The target was YbeD, a proposed lipoate regulatory protein from Helicobacter, and the binder was a nanobody. All structures and changes in binding described here came from computer modelling of the interface, not from measurement.

Target sequence, possibly a single domain: MDSNKPQITYPTLWEYRLITDDPRALLEQLPQILGRQDYKADLNHMSTHGKYTSLQLCLEVQSQEERDRLFSALSTHAFVKWVL

Starting nanobody sequence: EVQLVESGGGLVQPGGSLTLSCAASGFISSDNFFAWYRQAPGKKRELVAGIMSPFLWVYMDSVKGRFTISRDNAKNSVYLQMNSLRAEDTAVYYCATVSNPKLKWFDVWGQGTLVTVSS

In silico complex, binder last:
Amino acid sequence: MDSNKPQITYPTLWEYRLITDDPRALLEQLPQILGRQDYKADLNHMSTHGKYTSLQLCLEVQSQEERDRLFSALSTHAFVKWVL
Amino acid sequence: EVQLVESGGGLVQPGGSLTLSCAASGFISSDNFFAWYRQAPGKKRELVAGIMSPFLWVYMDSVKGRFTISRDNAKNSVYLQMNSLRAEDTAVYYCATVSNPKLKWFDVWGQGTLVTVSS
């Protein structure tokens, strides 16, 4: 029963939105986490109060395998508290 | 096992209001983190609003000031009050939670409730 799975044509621009409590450190680590430098990363506040910052990360991904690998690398990183 | 059931979707005119509800049942952690996501036809699922700690409430920019997420812990329910609705808000709305409070992403999803904003 897979009728609701999204269908995505690759390559595509993909956005990850991340929550971090150390935005400068995360920005410095992104090239190592992603294994590339061809991305856009912007810091934005999304909370009403507190120490957390949202980071919007946009890059072109070539396949679902690459998208899933990047998700795994981001979601296991110590400076990433949430992957939205 | 946690189950989420959304309700409250429907057809509404631009500028109208709608309240979505999400009831959680089954085993629920005391650290309940909840979010509303939406997916329009042919588009990626996107976060609309989330309660991710006592100090972290998030809204996507296009809904801030129009939508309000709230939680009733006594009823294990989460709500999304949607005001000033626009055609671009048309989507299936999903409630989400975590199966484990240690997760950094939402992995439990409801079946969704359709909101259509149309003149």

The site comprised strand residues around target W82, the terminal L84, a helix bearing F71 and S75, and a loop spanning N44 to Y52. Binder F33, M52, V98 and F106 initially surrounded target W82, while CDR3 reached the helix and CDR2 met the loop. Numbering is sequential along each chain and follows no antibody scheme.

## Design 1: M52L and W105Y

Together, M52L in CDR2 and W105Y in CDR3 increased predicted affinity, and this design became the parent sequence. Leucine kept methionine's contacts with target W82 and L84, and tyrosine lay against target F71 and S75 as tryptophan had. The unchanged partners did not explain the gain, and neither replacement could be credited alone.

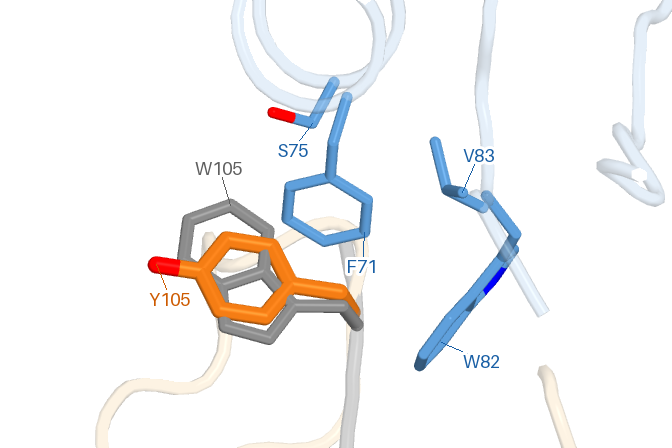
W105Y beside target F71, S75, W82 and V83, with the old side chain gray, the new one orange and target residues blue. Each close-up shows one of several predicted models, with close polar atoms joined by dashes; some don't hold up in repeat predictions, and the text doesn't count them.

## Design 2: V58M

V58M in CDR2 gave a poorer predicted binder. Valine had touched target M46, and the longer methionine also reached I19 and T48. The pose shifted, adding contacts along the target loop, but binder V98 and F106 left target W82 and binder L52 left target L84. These hydrophobic losses probably outweighed the gains.

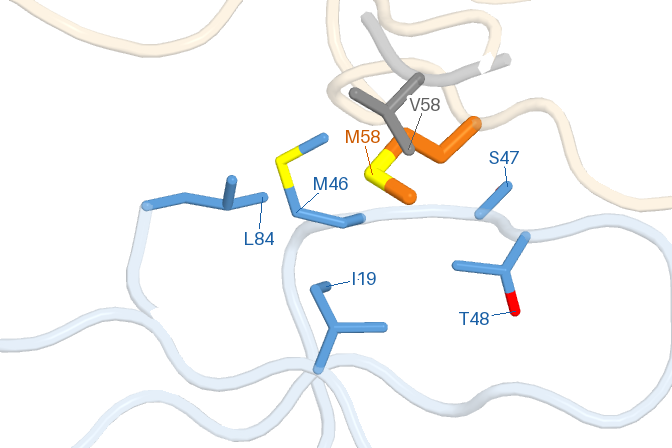
V58M with target I19, M46, T48 and L84.

## Design 3: L56V and F106Y

Predicted affinity decreased sharply with L56V and F106Y. In the parent sequence, L56 in CDR2 rested against target S47 and Y52, and F106 in CDR3 against target W82. With one side chain shortened and the other given a hydroxyl, the nanobody could not be placed reliably. Either change could have been responsible.

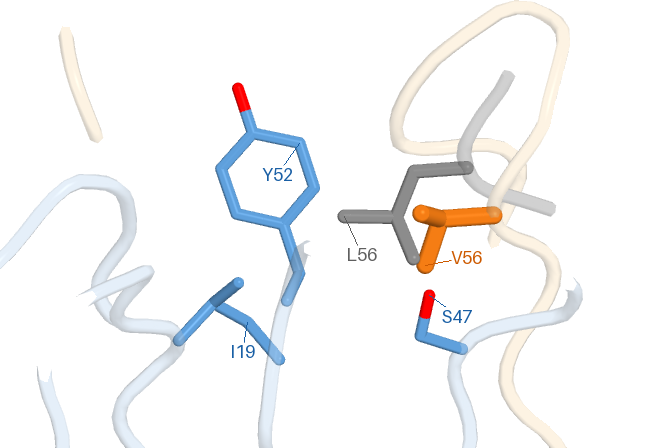
L56V near target I19, S47 and Y52.

## Design 4: K104S

The CDR3 replacement K104S lowered predicted affinity. Lysine had hydrogen-bonded to the backbone of target H77 and V80 while lying along V80 and K81. In a shifted pose, serine bonded to the target S75 backbone instead and kept the main-chain bond to V83. It was probably too short to reproduce lysine's combination of reach and packing.

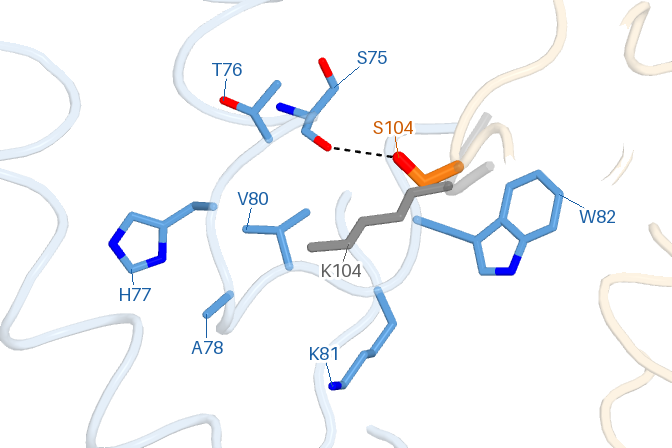
K104S with target S75, H77, V80 and K81.

## Design 5: L52W

L52W made a much poorer predicted binder. Leucine had fitted against target W82 and L84, whereas tryptophan yielded no dependable model of the complex. Its double ring may have been too bulky for this space.

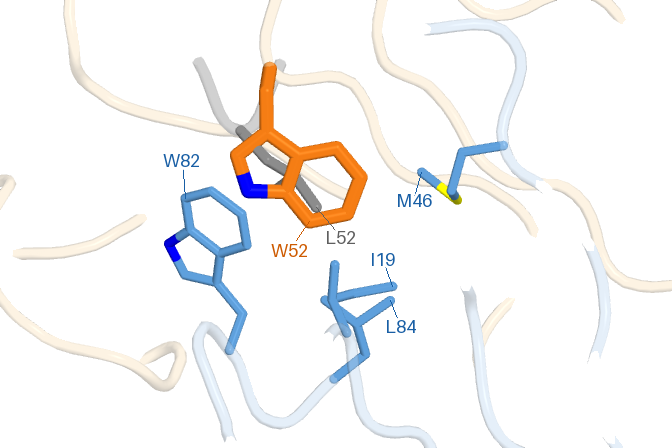
L52W among target I19, M46, W82 and L84.

## Design 6: L52F and L56N

Combining L52F with L56N decreased predicted affinity. Phenylalanine retained target W82 and L84 and added Y52. Asparagine stayed against target Y52, lost S47 and hydrogen-bonded to the K51 backbone. As the pose shifted, binder L47 met target M46 and binder W57 engaged target H49. These mostly added contacts offered no clear reason for the decrease.

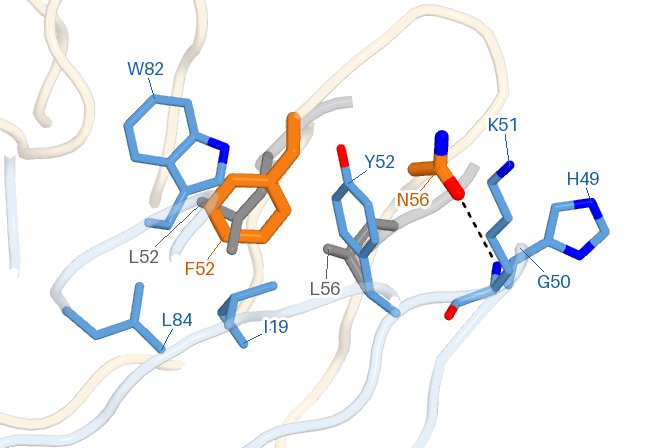
L56N and L52F with target H49, K51, Y52, W82 and L84.

## Design 7: L56P

With L56P, the nanobody was a poorer predicted binder. Proline touched target H49 in place of S47 and Y52, and the altered pose brought binder K104 to target W82 and the S75 backbone. Losing leucine's packing, or constraining the CDR2 backbone, may have caused the decline.

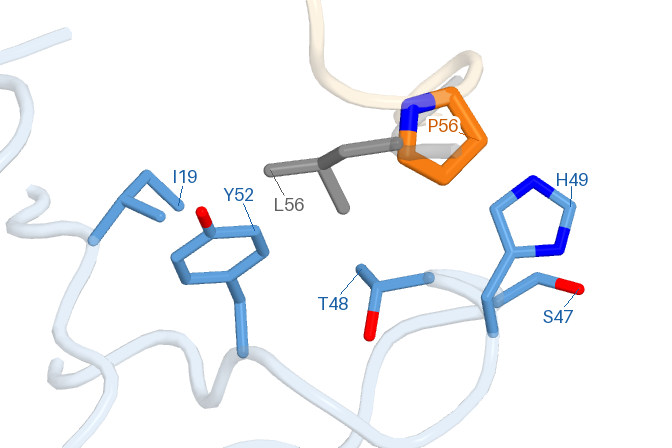
L56P near target S47, H49 and Y52.

## Design 8: F106Y

F106Y alone greatly decreased predicted affinity. Phenylalanine had packed against target W82, but with tyrosine no reliable pose emerged. The added hydroxyl may have been crowded or left without a hydrogen-bond partner. This replacement was sufficient to account for the loss in design 3, leaving the effect of L56V unknown.

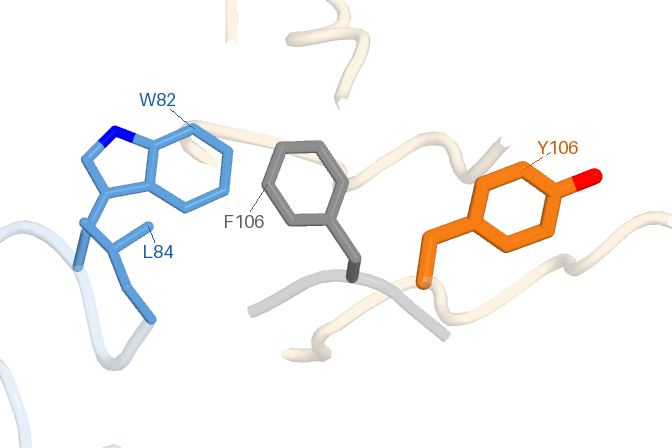
F106Y overlaid on the parent pose, with target W82 and L84.

## Design 9: F33L and F106L

Pairing F33L in CDR1 with F106L produced a far poorer predicted binder. Both phenylalanines had contacted target W82. In the shifted pose, L33 touched target W82 and L84, but L106 touched only L84. Binder V98 also left W82, although binder L56 reached it and binder F55 and W57 made new contacts with target H49. The withdrawal of V98 and residue 106 from W82 was a plausible cause.

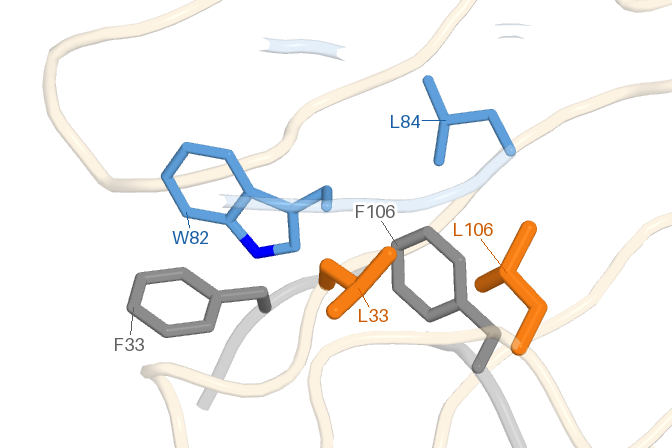
F33L and F106L beside target W82 and L84.

## Design 10: L52M and Y105I

Predicted affinity fell steeply with L52M and Y105I. The parent's L52 had contacted target W82 and L84, and its Y105 target F71 and S75; the new complex was too uncertain to interpret. Because methionine had made the same contacts as leucine in the starting design, losing the ring at 105 was the likelier cause, though it was not isolated.

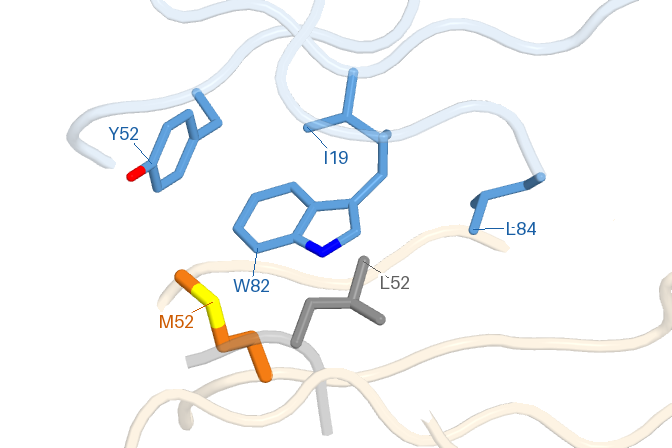
L52M with target I19, Y52, W82 and L84.

## Design 11: L52F and F106Y

The design carrying L52F and F106Y was a much poorer predicted binder. It adopted a different pose in which neither residue, both formerly against target W82, touched the target consistently. The larger ring at 52 thus did not rescue the loss seen with F106Y alone.

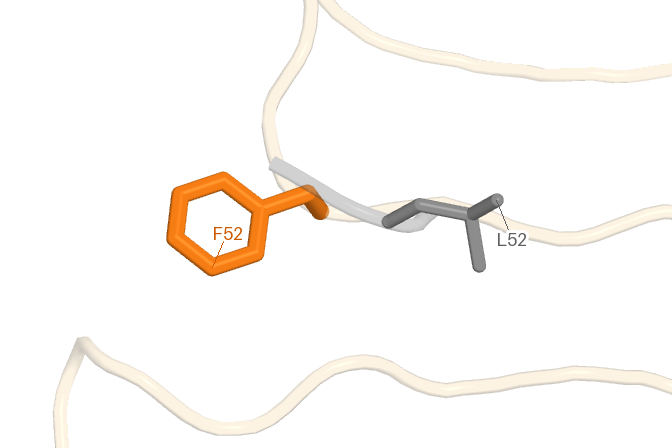
L52F with the parent binder overlaid on the new pose and no target residue near enough to draw.

## Design 12: K104L

K104L caused a large decrease in predicted affinity, and no binding orientation could be assigned with confidence. Leucine resembles the hydrocarbon stem of lysine but lacks the amino group that bonded to the backbone of target H77 and V80. Its greater cost relative to serine suggested that this position needed a hydrogen-bond donor.

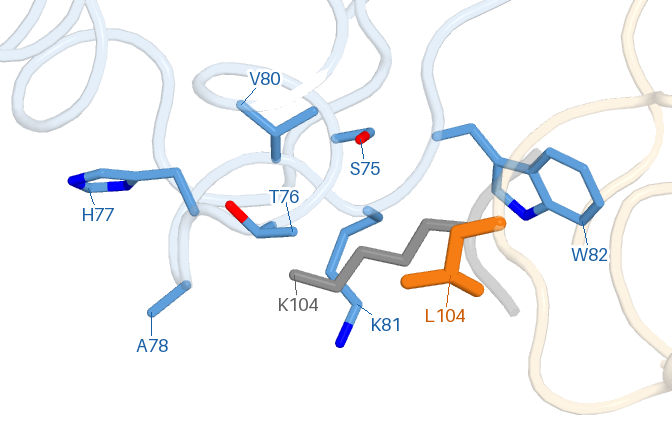
K104L near target S75, H77, V80 and K81.

## Design 13: K104N and Y105V

K104N with Y105V reduced predicted affinity. Asparagine bonded to the target K81 backbone and touched W82, but lysine's bonds to H77, V80 and V83 were gone. Valine kept target F71 and lost S75. The pose moved, bringing binder V58 and K64 to target T48 and S47, respectively, which apparently did not offset the CDR3 losses.

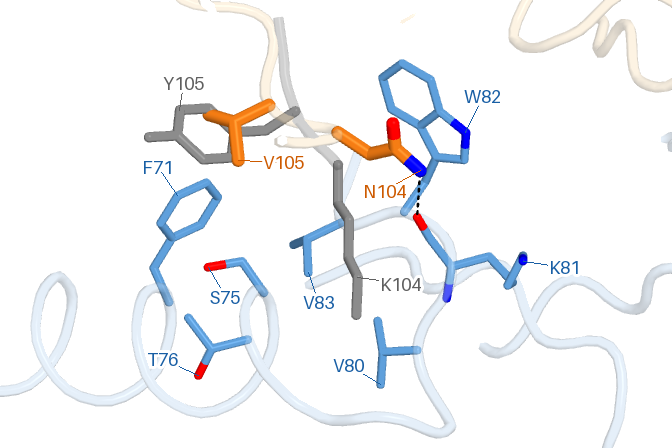
K104N and Y105V with target F71, S75, K81, W82 and V83.

## Design 14: L103I and Y105G

The CDR3 replacements L103I and Y105G yielded a far poorer predicted binder with no trustworthy pose. L103 had only grazed target W82, whereas Y105 had covered target F71 and S75. Glycine removes that packing and loosens the backbone, making it the likelier cause, although isoleucine may have contributed.

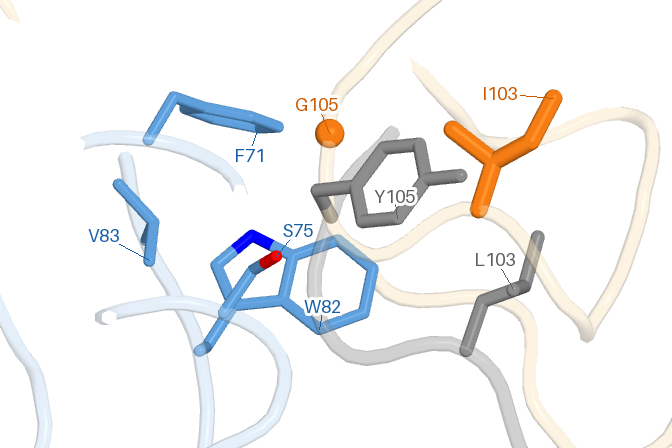
Y105G and L103I beside target F71, S75, W82 and V83.

## Design 15: L52G and V58E

Predicted affinity dropped markedly with L52G and V58E, and the nanobody's placement became uncertain. Glycine removed the side chain that had met target W82 and L84, while glutamate introduced a charge where valine had touched the nonpolar target M46. Either could have disrupted hydrophobic packing.

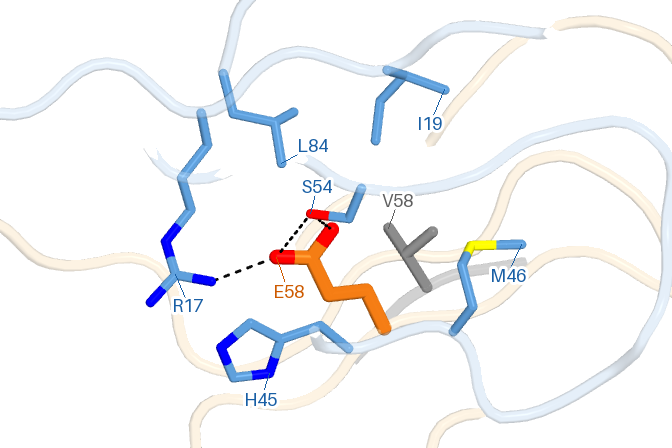
V58E with target R17, I19, H45, M46 and L84.

## Design 16: F55D

F55D in CDR2 gave a better predicted binder and was carried into the parent sequence. Phenylalanine had leaned on target H49, whereas the new residue hydrogen-bonded to H49 through its own backbone. Binder V58 lost contact with target M46. A small polar residue may have suited this loop better, although no bond from the aspartate side chain was seen.

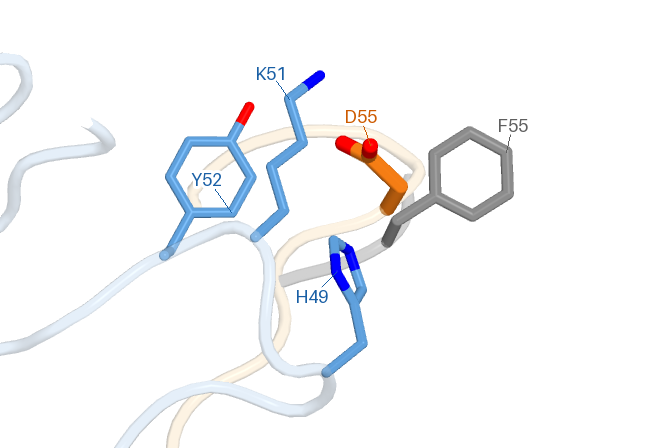
F55D near target H49, K51 and Y52.

## Design 17: L52K

L52K strongly decreased predicted affinity relative to the new parent sequence. Leucine had packed against target W82 and L84 and bonded to W82 through its backbone; lysine held no persistent contact. Binder W57, V58 and K64 gained contacts with the target loop, but these did not compensate. A charge was probably ill suited to the hydrophobic patch.

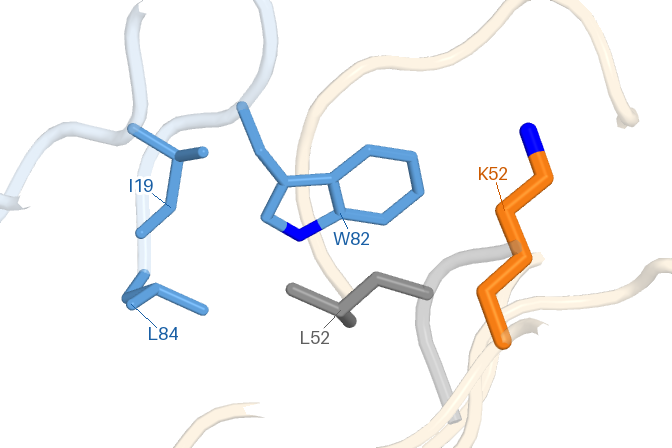
L52K among target I19, W82 and L84.

## Design 18: F33A

Predicted affinity increased with F33A, which joined the parent sequence. Alanine still touched target W82 despite lacking the ring. Binder K104 gained a hydrogen bond to the target S75 backbone, while binder L52 lost its backbone bond to W82. The smaller side chain may have eased crowding and let CDR3 settle against the helix.

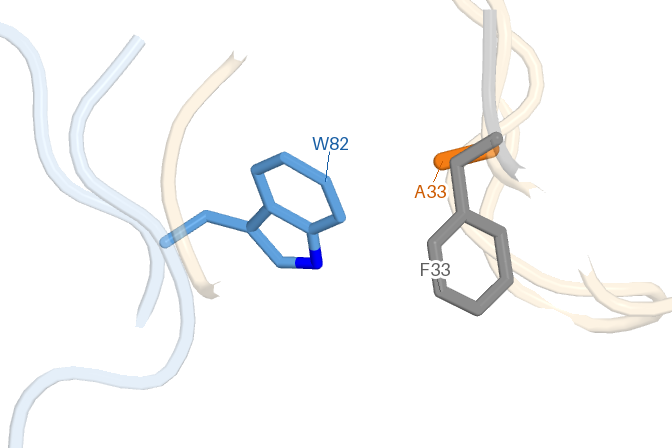
F33A beside target W82.

## Design 19: A33M and Y105F

A33M together with Y105F made a much poorer predicted binder. Methionine maintained contact with target W82, and phenylalanine touched target F71 and S75, where the parent's tyrosine now touched only F71. However, binder V98 and F106 lost W82 as binder L56 moved onto it. Added bulk at 33 may have displaced them, but an effect of the missing hydroxyl at 105 could not be excluded.

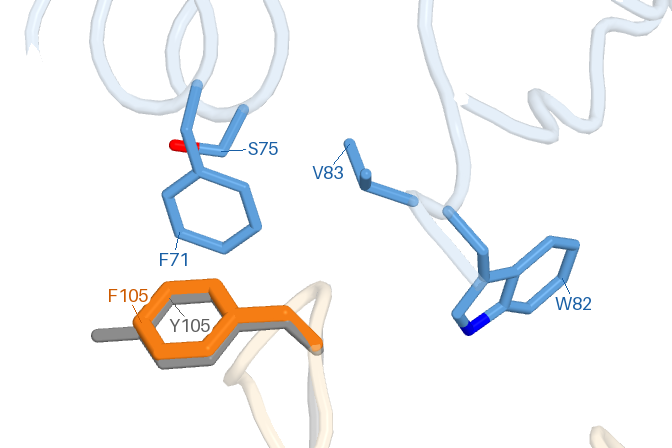
Y105F with target F71, S75, W82 and V83.

## Final design and target preferences

Design 18 was the best overall. It carried F33A, M52L, F55D and W105Y, had a confidently modelled interface, and was a far better predicted binder than the starting nanobody.

Final sequence: EVQLVESGGGLVQPGGSLTLSCAASGFISSDNAFAWYRQAPGKKRELVAGILSPDLWVYMDSVKGRFTISRDNAKNSVYLQMNSLRAEDTAVYYCATVSNPKLKYFDVWGQGTLVTVSS

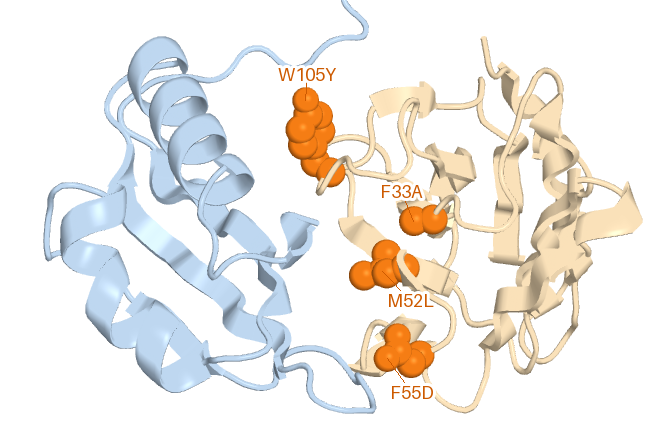
The final complex, with the target pale blue, the binder pale orange and side chains that differ from the start as orange spheres.

The predictions favored a closely fitted hydrophobic cluster around target W82, formed by binder A33, L52, V98 and F106, with binder Y37, L47 and L52 covering target L84. Alanine was preferred to phenylalanine at 33, leucine to tryptophan or lysine at 52, and phenylalanine to tyrosine at 106. Beside this cluster, they favored lysine at 104, a long donor able to reach the backbone of target S75, H77 and V80. Tyrosine at 105 appeared to suit target F71, although that position was only ever changed alongside another.

Along the target loop, the favored residues were aspartate at binder position 55 and leucine at 56, the latter packed against target T48 and Y52. Valine was preferred to methionine at 58. In the final model, binder W57 hydrogen-bonded to target H49, and binder Y59, D61 and K64 to target S47.

The predictions argued against great bulk or charge at 52, a hydroxyl at 106 and a nonpolar side chain at 104. They also disfavored any tested change that drew binder residues 98 and 106 away from target W82, even when it added contacts elsewhere.